# A nanobody against a Streptomyces metalloprotease

The binder, a 116-residue nanobody, covers a patch of a Streptomyces metalloprotease where several loops meet strand residues and the side of a helix. The surface mixes aromatic side chains with charges of both signs.

Target sequence: MRIEIRRTGGFTGIERRAEVDTSGRPDAGDWHTLTEQAVATAPGTPPAGVPDGFRYQITVEDQGRSRTVYCADPRLTDEQRELITRVLKEGA

Starting binder: EVQLVESGGGLVQAGGSLRLFCAASGFTIRRLNMAWLRQAPGKRREWVALIQYGIPDEYADSVKDRFTISRDNAKNTVSLQMNSLKPEDTAIYFCARIGYDTGTLWGQGTQVTVSS

Every structure and effect here comes from prediction, with no binding measured. Numbering runs sequentially along each chain, not by an antibody scheme. Each step makes one replacement in the incumbent, the best design so far.

## The aromatic patch and its charged borders

Step 1 is I98→Q in CDR3, where the isoleucine rests against the target's F11 and D52. The variant's predicted interaction gains strength over the starting design, and it becomes the incumbent. Glutamine contacts the target's G10, F11 and F54 and hydrogen-bonds to the F11 backbone, while binder A35 and A96 also meet F11. The amide probably helps by satisfying a backbone group that isoleucine cannot.

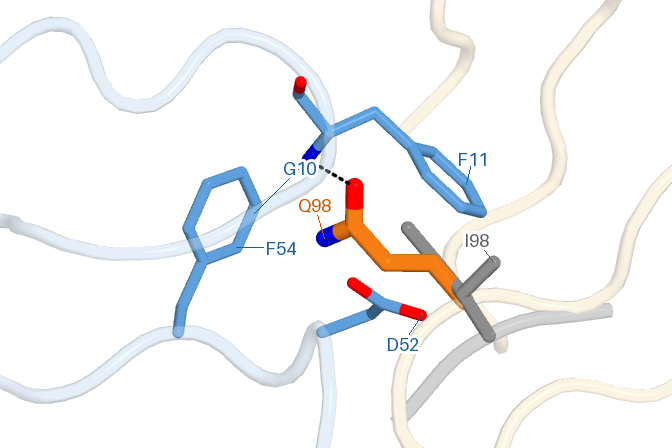
I98→Q beside G10, F11, D52 and F54, with the old side chain gray, the new one orange and target residues blue. Each close-up shows one of several predicted models, with close polar atoms joined by dashes; the discussion ignores those that don't recur across predictions.

Step 2, E58→D, shortens a CDR2 glutamate that forms salt bridges with the target's R7 and R16. The replacement severely compromises predicted affinity. No reliable pose emerges. The charge is unchanged, so aspartate may simply fall short of the arginines.

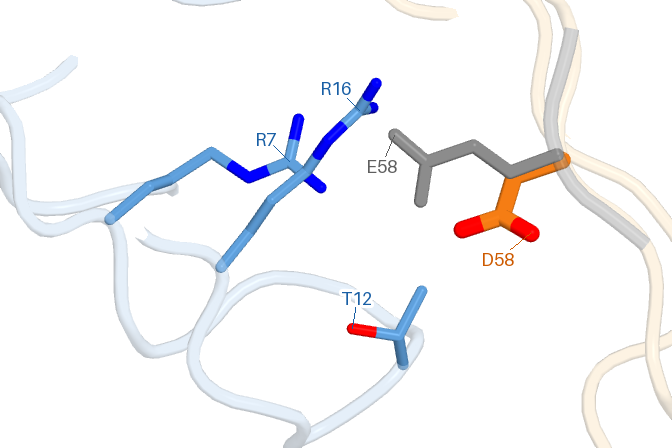
E58→D with target R7, T12 and R16.

Step 3, D101→G, removes a CDR3 side chain that only grazes the target's V50 and P74 in the incumbent. Carrying it, the nanobody is predicted to be a stronger binder, and the replacement stays. Glycine just brushes V50, but binder Q52 now contacts the target's F54 and hydrogen-bonds to Y56. The benefit may be indirect, from a more flexible loop or one less acid near the target's acidic residues.

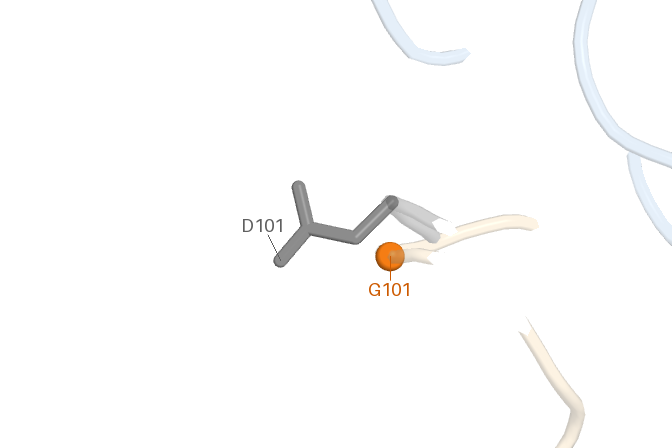
D101→G, with no target residue close enough to draw.

## CDR3 against the F11 and D52 loops

Step 4, A96→Y, enlarges an alanine that sits against the target's F11. Relative to the incumbent, it makes the modelled interaction much weaker. The complex has no trustworthy arrangement, plausibly because tyrosine claims space that F11 needs.

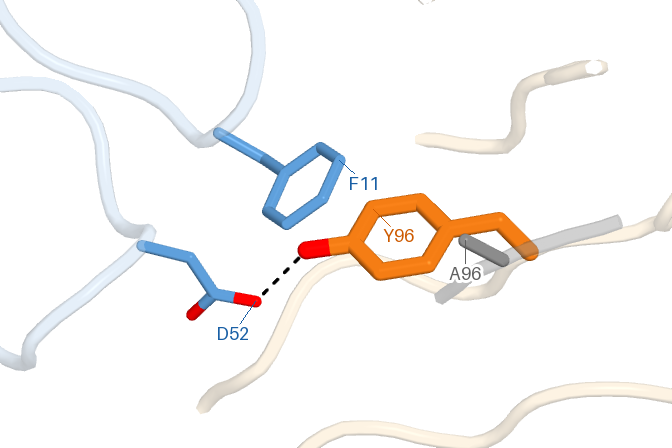
A96→Y with target F11 and D52.

Step 5 is G99→R, at a glycine whose backbone hydrogen-bonds to the target's D52. In the prediction, this binder underperforms the incumbent by a wide margin. Its placement is uncertain. A positive charge near D52 looks attractive, but the loop may need glycine's small size or backbone freedom.

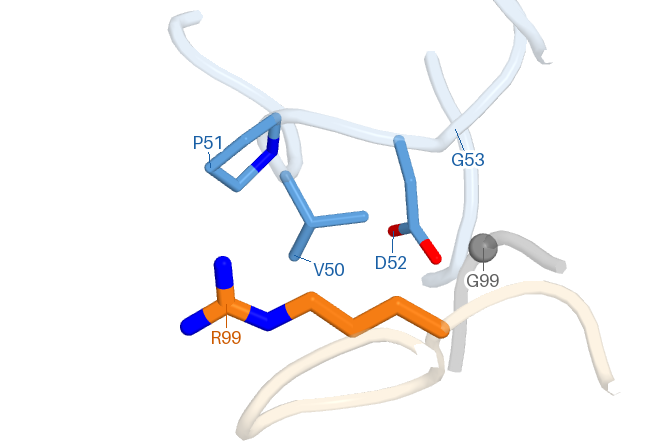
G99→R laid onto the earlier pose, with target V50, P51, D52 and G53.

Step 6, G99→K, puts lysine in place of the same glycine and its backbone bond to D52. The computed interaction loses a great deal of strength against the incumbent. Again no dependable pose results, which suggests that long, basic side chains do not fit here.

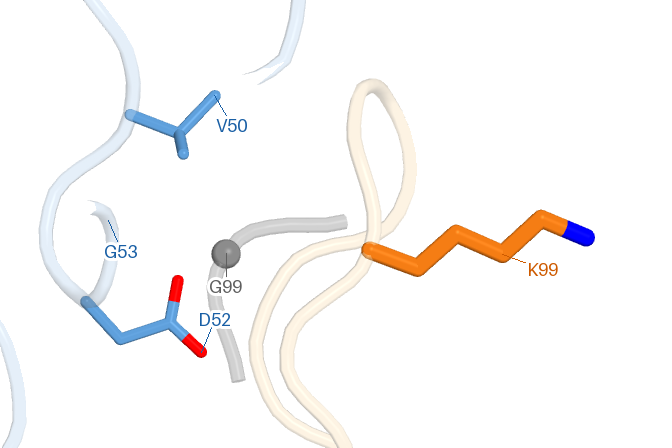
G99→K laid onto the earlier pose, with target V50, D52 and G53.

Step 7, Q98→I, reverts the glutamine that touches the target's G10, F11 and F54 and bonds to the F11 backbone. Predicted affinity drops sharply. Isoleucine keeps only the F11 contact, and binder W47 loses its own, although binder N33 gains a hydrogen bond to the target's D73. This supports the inference that the amide matters.

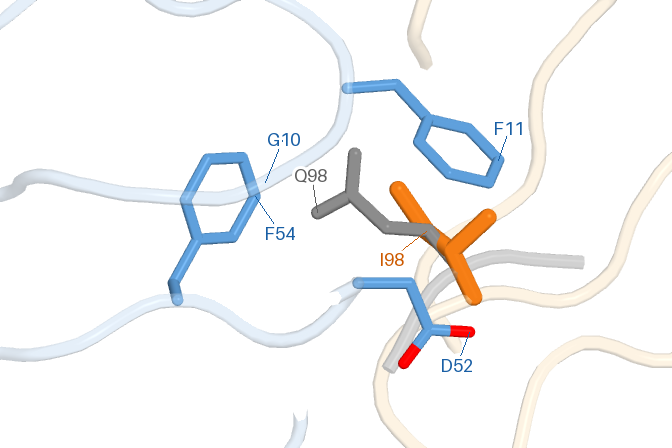
Q98→I with target G10, F11, D52 and F54.

## CDR2 and the helix

Step 8, G54→K, adds a side chain where the binder's glycine lightly touches the target's T85 and K89. The result is predicted to bind more strongly and becomes the incumbent. The pose shifts: lysine forms a salt bridge with the target's D78, binder Y53 lies against R81 with a backbone hydrogen bond, and binder N33 bonds to D73. Binder Q52 gives up its bonds to the target's R7 and Y56, and I55 leaves T85. The new charge pair and helix contacts probably outweigh those losses.

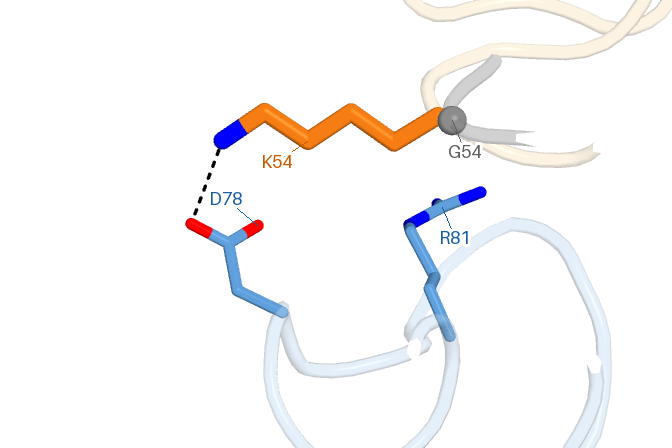
G54→K with target D78 and R81, the old binder laid onto the new pose.

## The F11 surround and the arginine pair

Step 9, A96→S, adds a hydroxyl to the alanine against the target's F11. It makes the predicted interaction far weaker. Serine scarcely reaches the ring, and the backbone hydrogen bond that binder G99 now makes with the target's P51 disappears. Together with the tyrosine result, this suggests a site for something small and nonpolar.

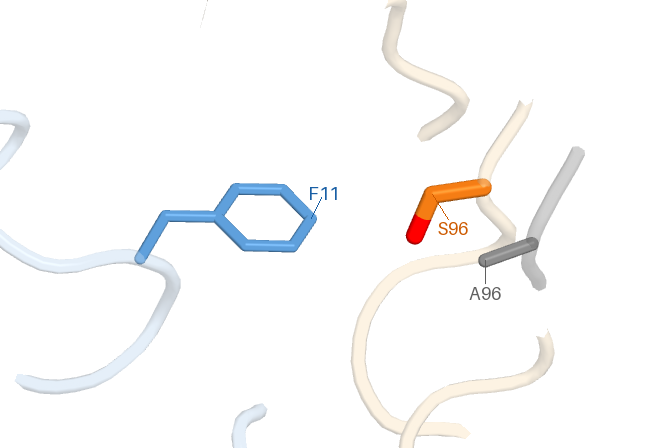
A96→S with target F11.

Step 10, E58→G, deletes the side chain bridging the target's R7 and R16. The modelled binder falls far behind the incumbent. It finds no convincing pose. As with aspartate, the likely cause is the lack of a carboxylate that reaches both arginines.

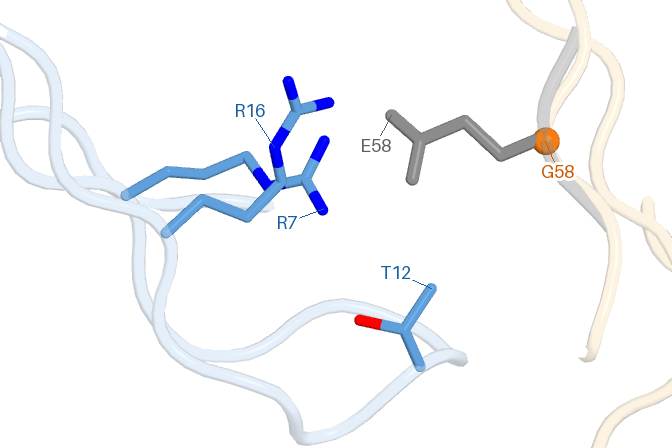
E58→G laid onto the earlier pose, with target R7, T12 and R16.

Step 11, R97→D, reverses the charge of a CDR3 residue in only marginal contact with the target's F11. The predicted interaction loses much of its strength. The pose becomes unreliable, and so faint an original contact does not explain why. The arginine may support the binder's own loop.

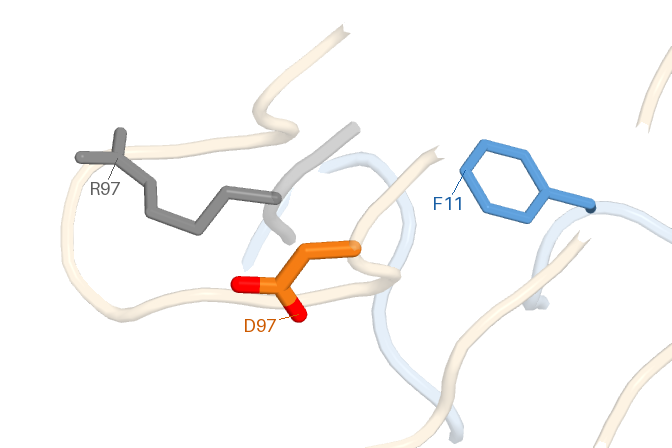
R97→D with target F11.

Step 12 tries Q98→I in the shifted pose, where glutamine only skims the target's F11, V50 to G53, D73 and P74. Computed affinity is badly compromised. Isoleucine settles on F11, but binder A96 and T104 lose that ring, and a new salt bridge from binder R31 to the target's D78 does not compensate. Glutamine may matter partly because it lets its neighbours sit well.

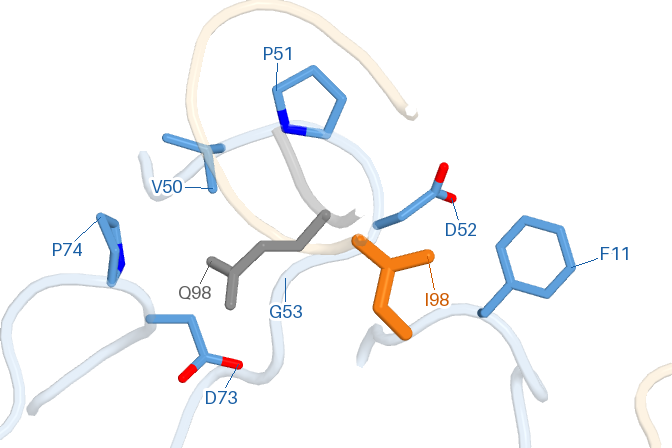
Q98→I with target F11, V50 to G53, D73 and P74.

## The rim of the D52 and D73 loops

Step 13, T104→F, replaces a CDR3 threonine that touches the target's F11 and D52 and hydrogen-bonds to D52. Carrying it, the nanobody is expected to be a far weaker binder. Phenylalanine touches both residues without the hydrogen bond, and framework L37 and W47 lose contact with F11. The missing hydroxyl and the added bulk may both contribute.

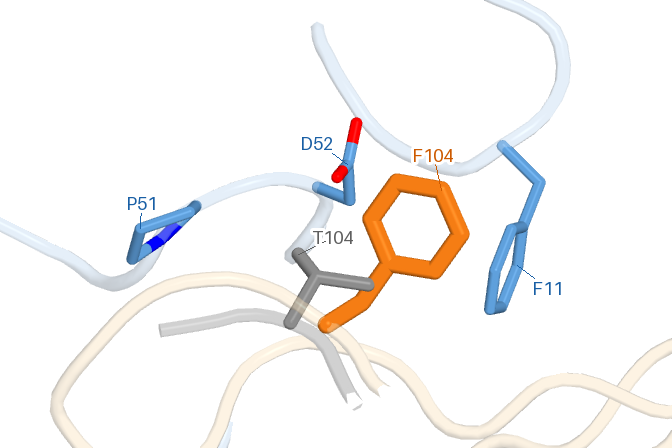
T104→F with target F11, P51 and D52.

Step 14, N33→H, alters the CDR1 asparagine that hydrogen-bonds to the target's D73. Relative to the incumbent, the modelled interaction is much weaker. Histidine lies against the target's F11 and F54 instead, and binder Y100 loses touch with P74. Ring contacts appear to be a poor exchange for the bond to D73.

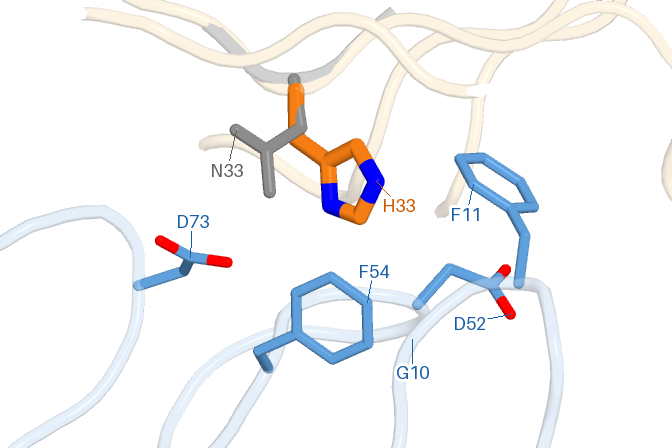
N33→H with target G10, F11, D52, F54 and D73.

Step 15, Q98→F, returns to the glutamine skimming the target's F11 and nearby loops. This binder underperforms the incumbent in the prediction. The ring contacts the target's F11, D52 and F54, but binder G99 loses its backbone bond to P51 and T104 packs less against D52. The extra bulk probably disturbs CDR3's fit.

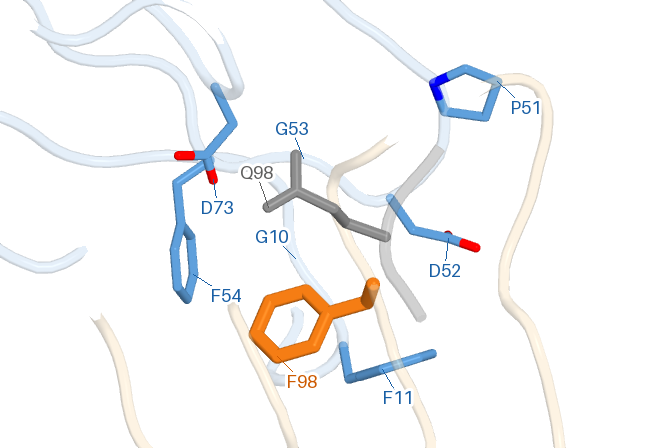
Q98→F with target G10, F11, P51 to F54 and D73.

Step 16, T102→M, lengthens a CDR3 residue that just reaches the target's P51. The computed interaction loses strength heavily. Methionine lies along the target's V50 and P51, while binder I55 loses its contact with R81 and T104 its packing against D52. The local gain may unsettle the wider pose, though the contacts hardly account for so large a drop.

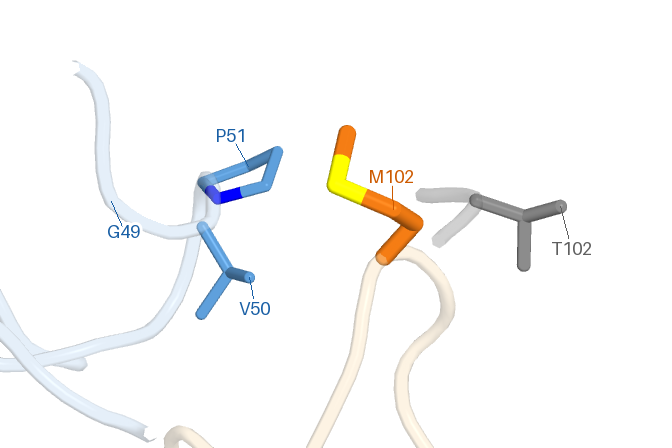
T102→M with target G49, V50 and P51.

Step 17, Q98→Y, replaces the glutamine that lightly touches the target's F11 and neighbouring loops. Predicted affinity is compromised. Like phenylalanine, tyrosine meets the target's F11, D52 and F54 and costs the bond between binder G99 and P51. Binder A96 and T104 also lose F11. Both rings cost less than isoleucine, perhaps because they reach F54, but neither matches the flexible, polar glutamine.

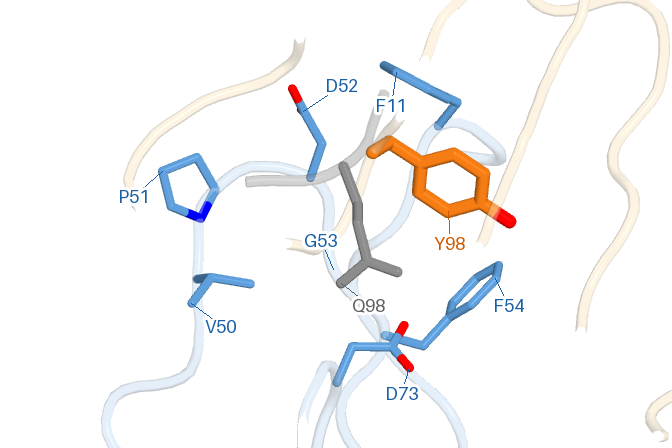
Q98→Y with target F11, V50 to F54 and D73.

## The interface as a whole

The best design is the incumbent from step 8, G54→K/I98→Q/D101→G. It is predicted to bind far better than the start, with a confidently modelled interface.

Final binder: EVQLVESGGGLVQAGGSLRLFCAASGFTIRRLNMAWLRQAPGKRREWVALIQYKIPDEYADSVKDRFTISRDNAKNTVSLQMNSLKPEDTAIYFCARQGYGTGTLWGQGTQVTVSS

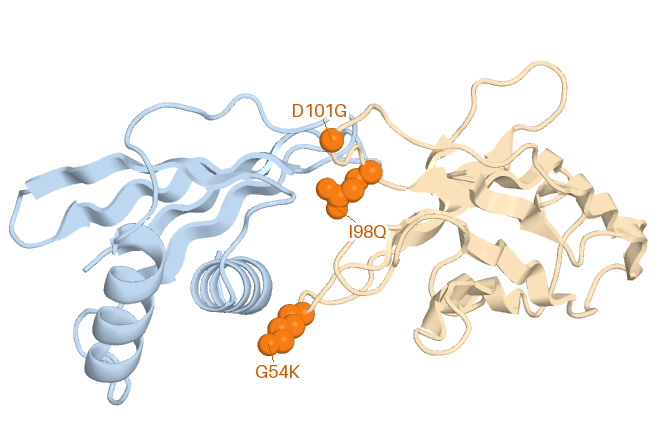
The final complex, with the target pale blue, the binder pale orange and the side chains that differ from the start as orange spheres.

The predictions favor a close enclosure of the target's F11, supplied by binder A35, L37, W47, A96 and T104, with L50 and Q52 covering the target's F54. Position 96 does best small and nonpolar, and position 98 prefers glutamine to isoleucine or an aromatic ring.

Around this centre, they favor specific polar partners: a full-length glutamate at 58 for the target's R7 and R16, lysine at 54 for D78, asparagine at 33 for D73 and threonine at 104 for D52. Glycine suits 99, where the backbone bonds to the target's P51, and is preferred to aspartate at 101.

The models disfavor shortening E58, putting long basic residues at 99, making 97 acidic and adding bulk at 33, 96, 98, 102 or 104. Where such bulk yields new contacts, it also costs existing ones, and predicted binding falls.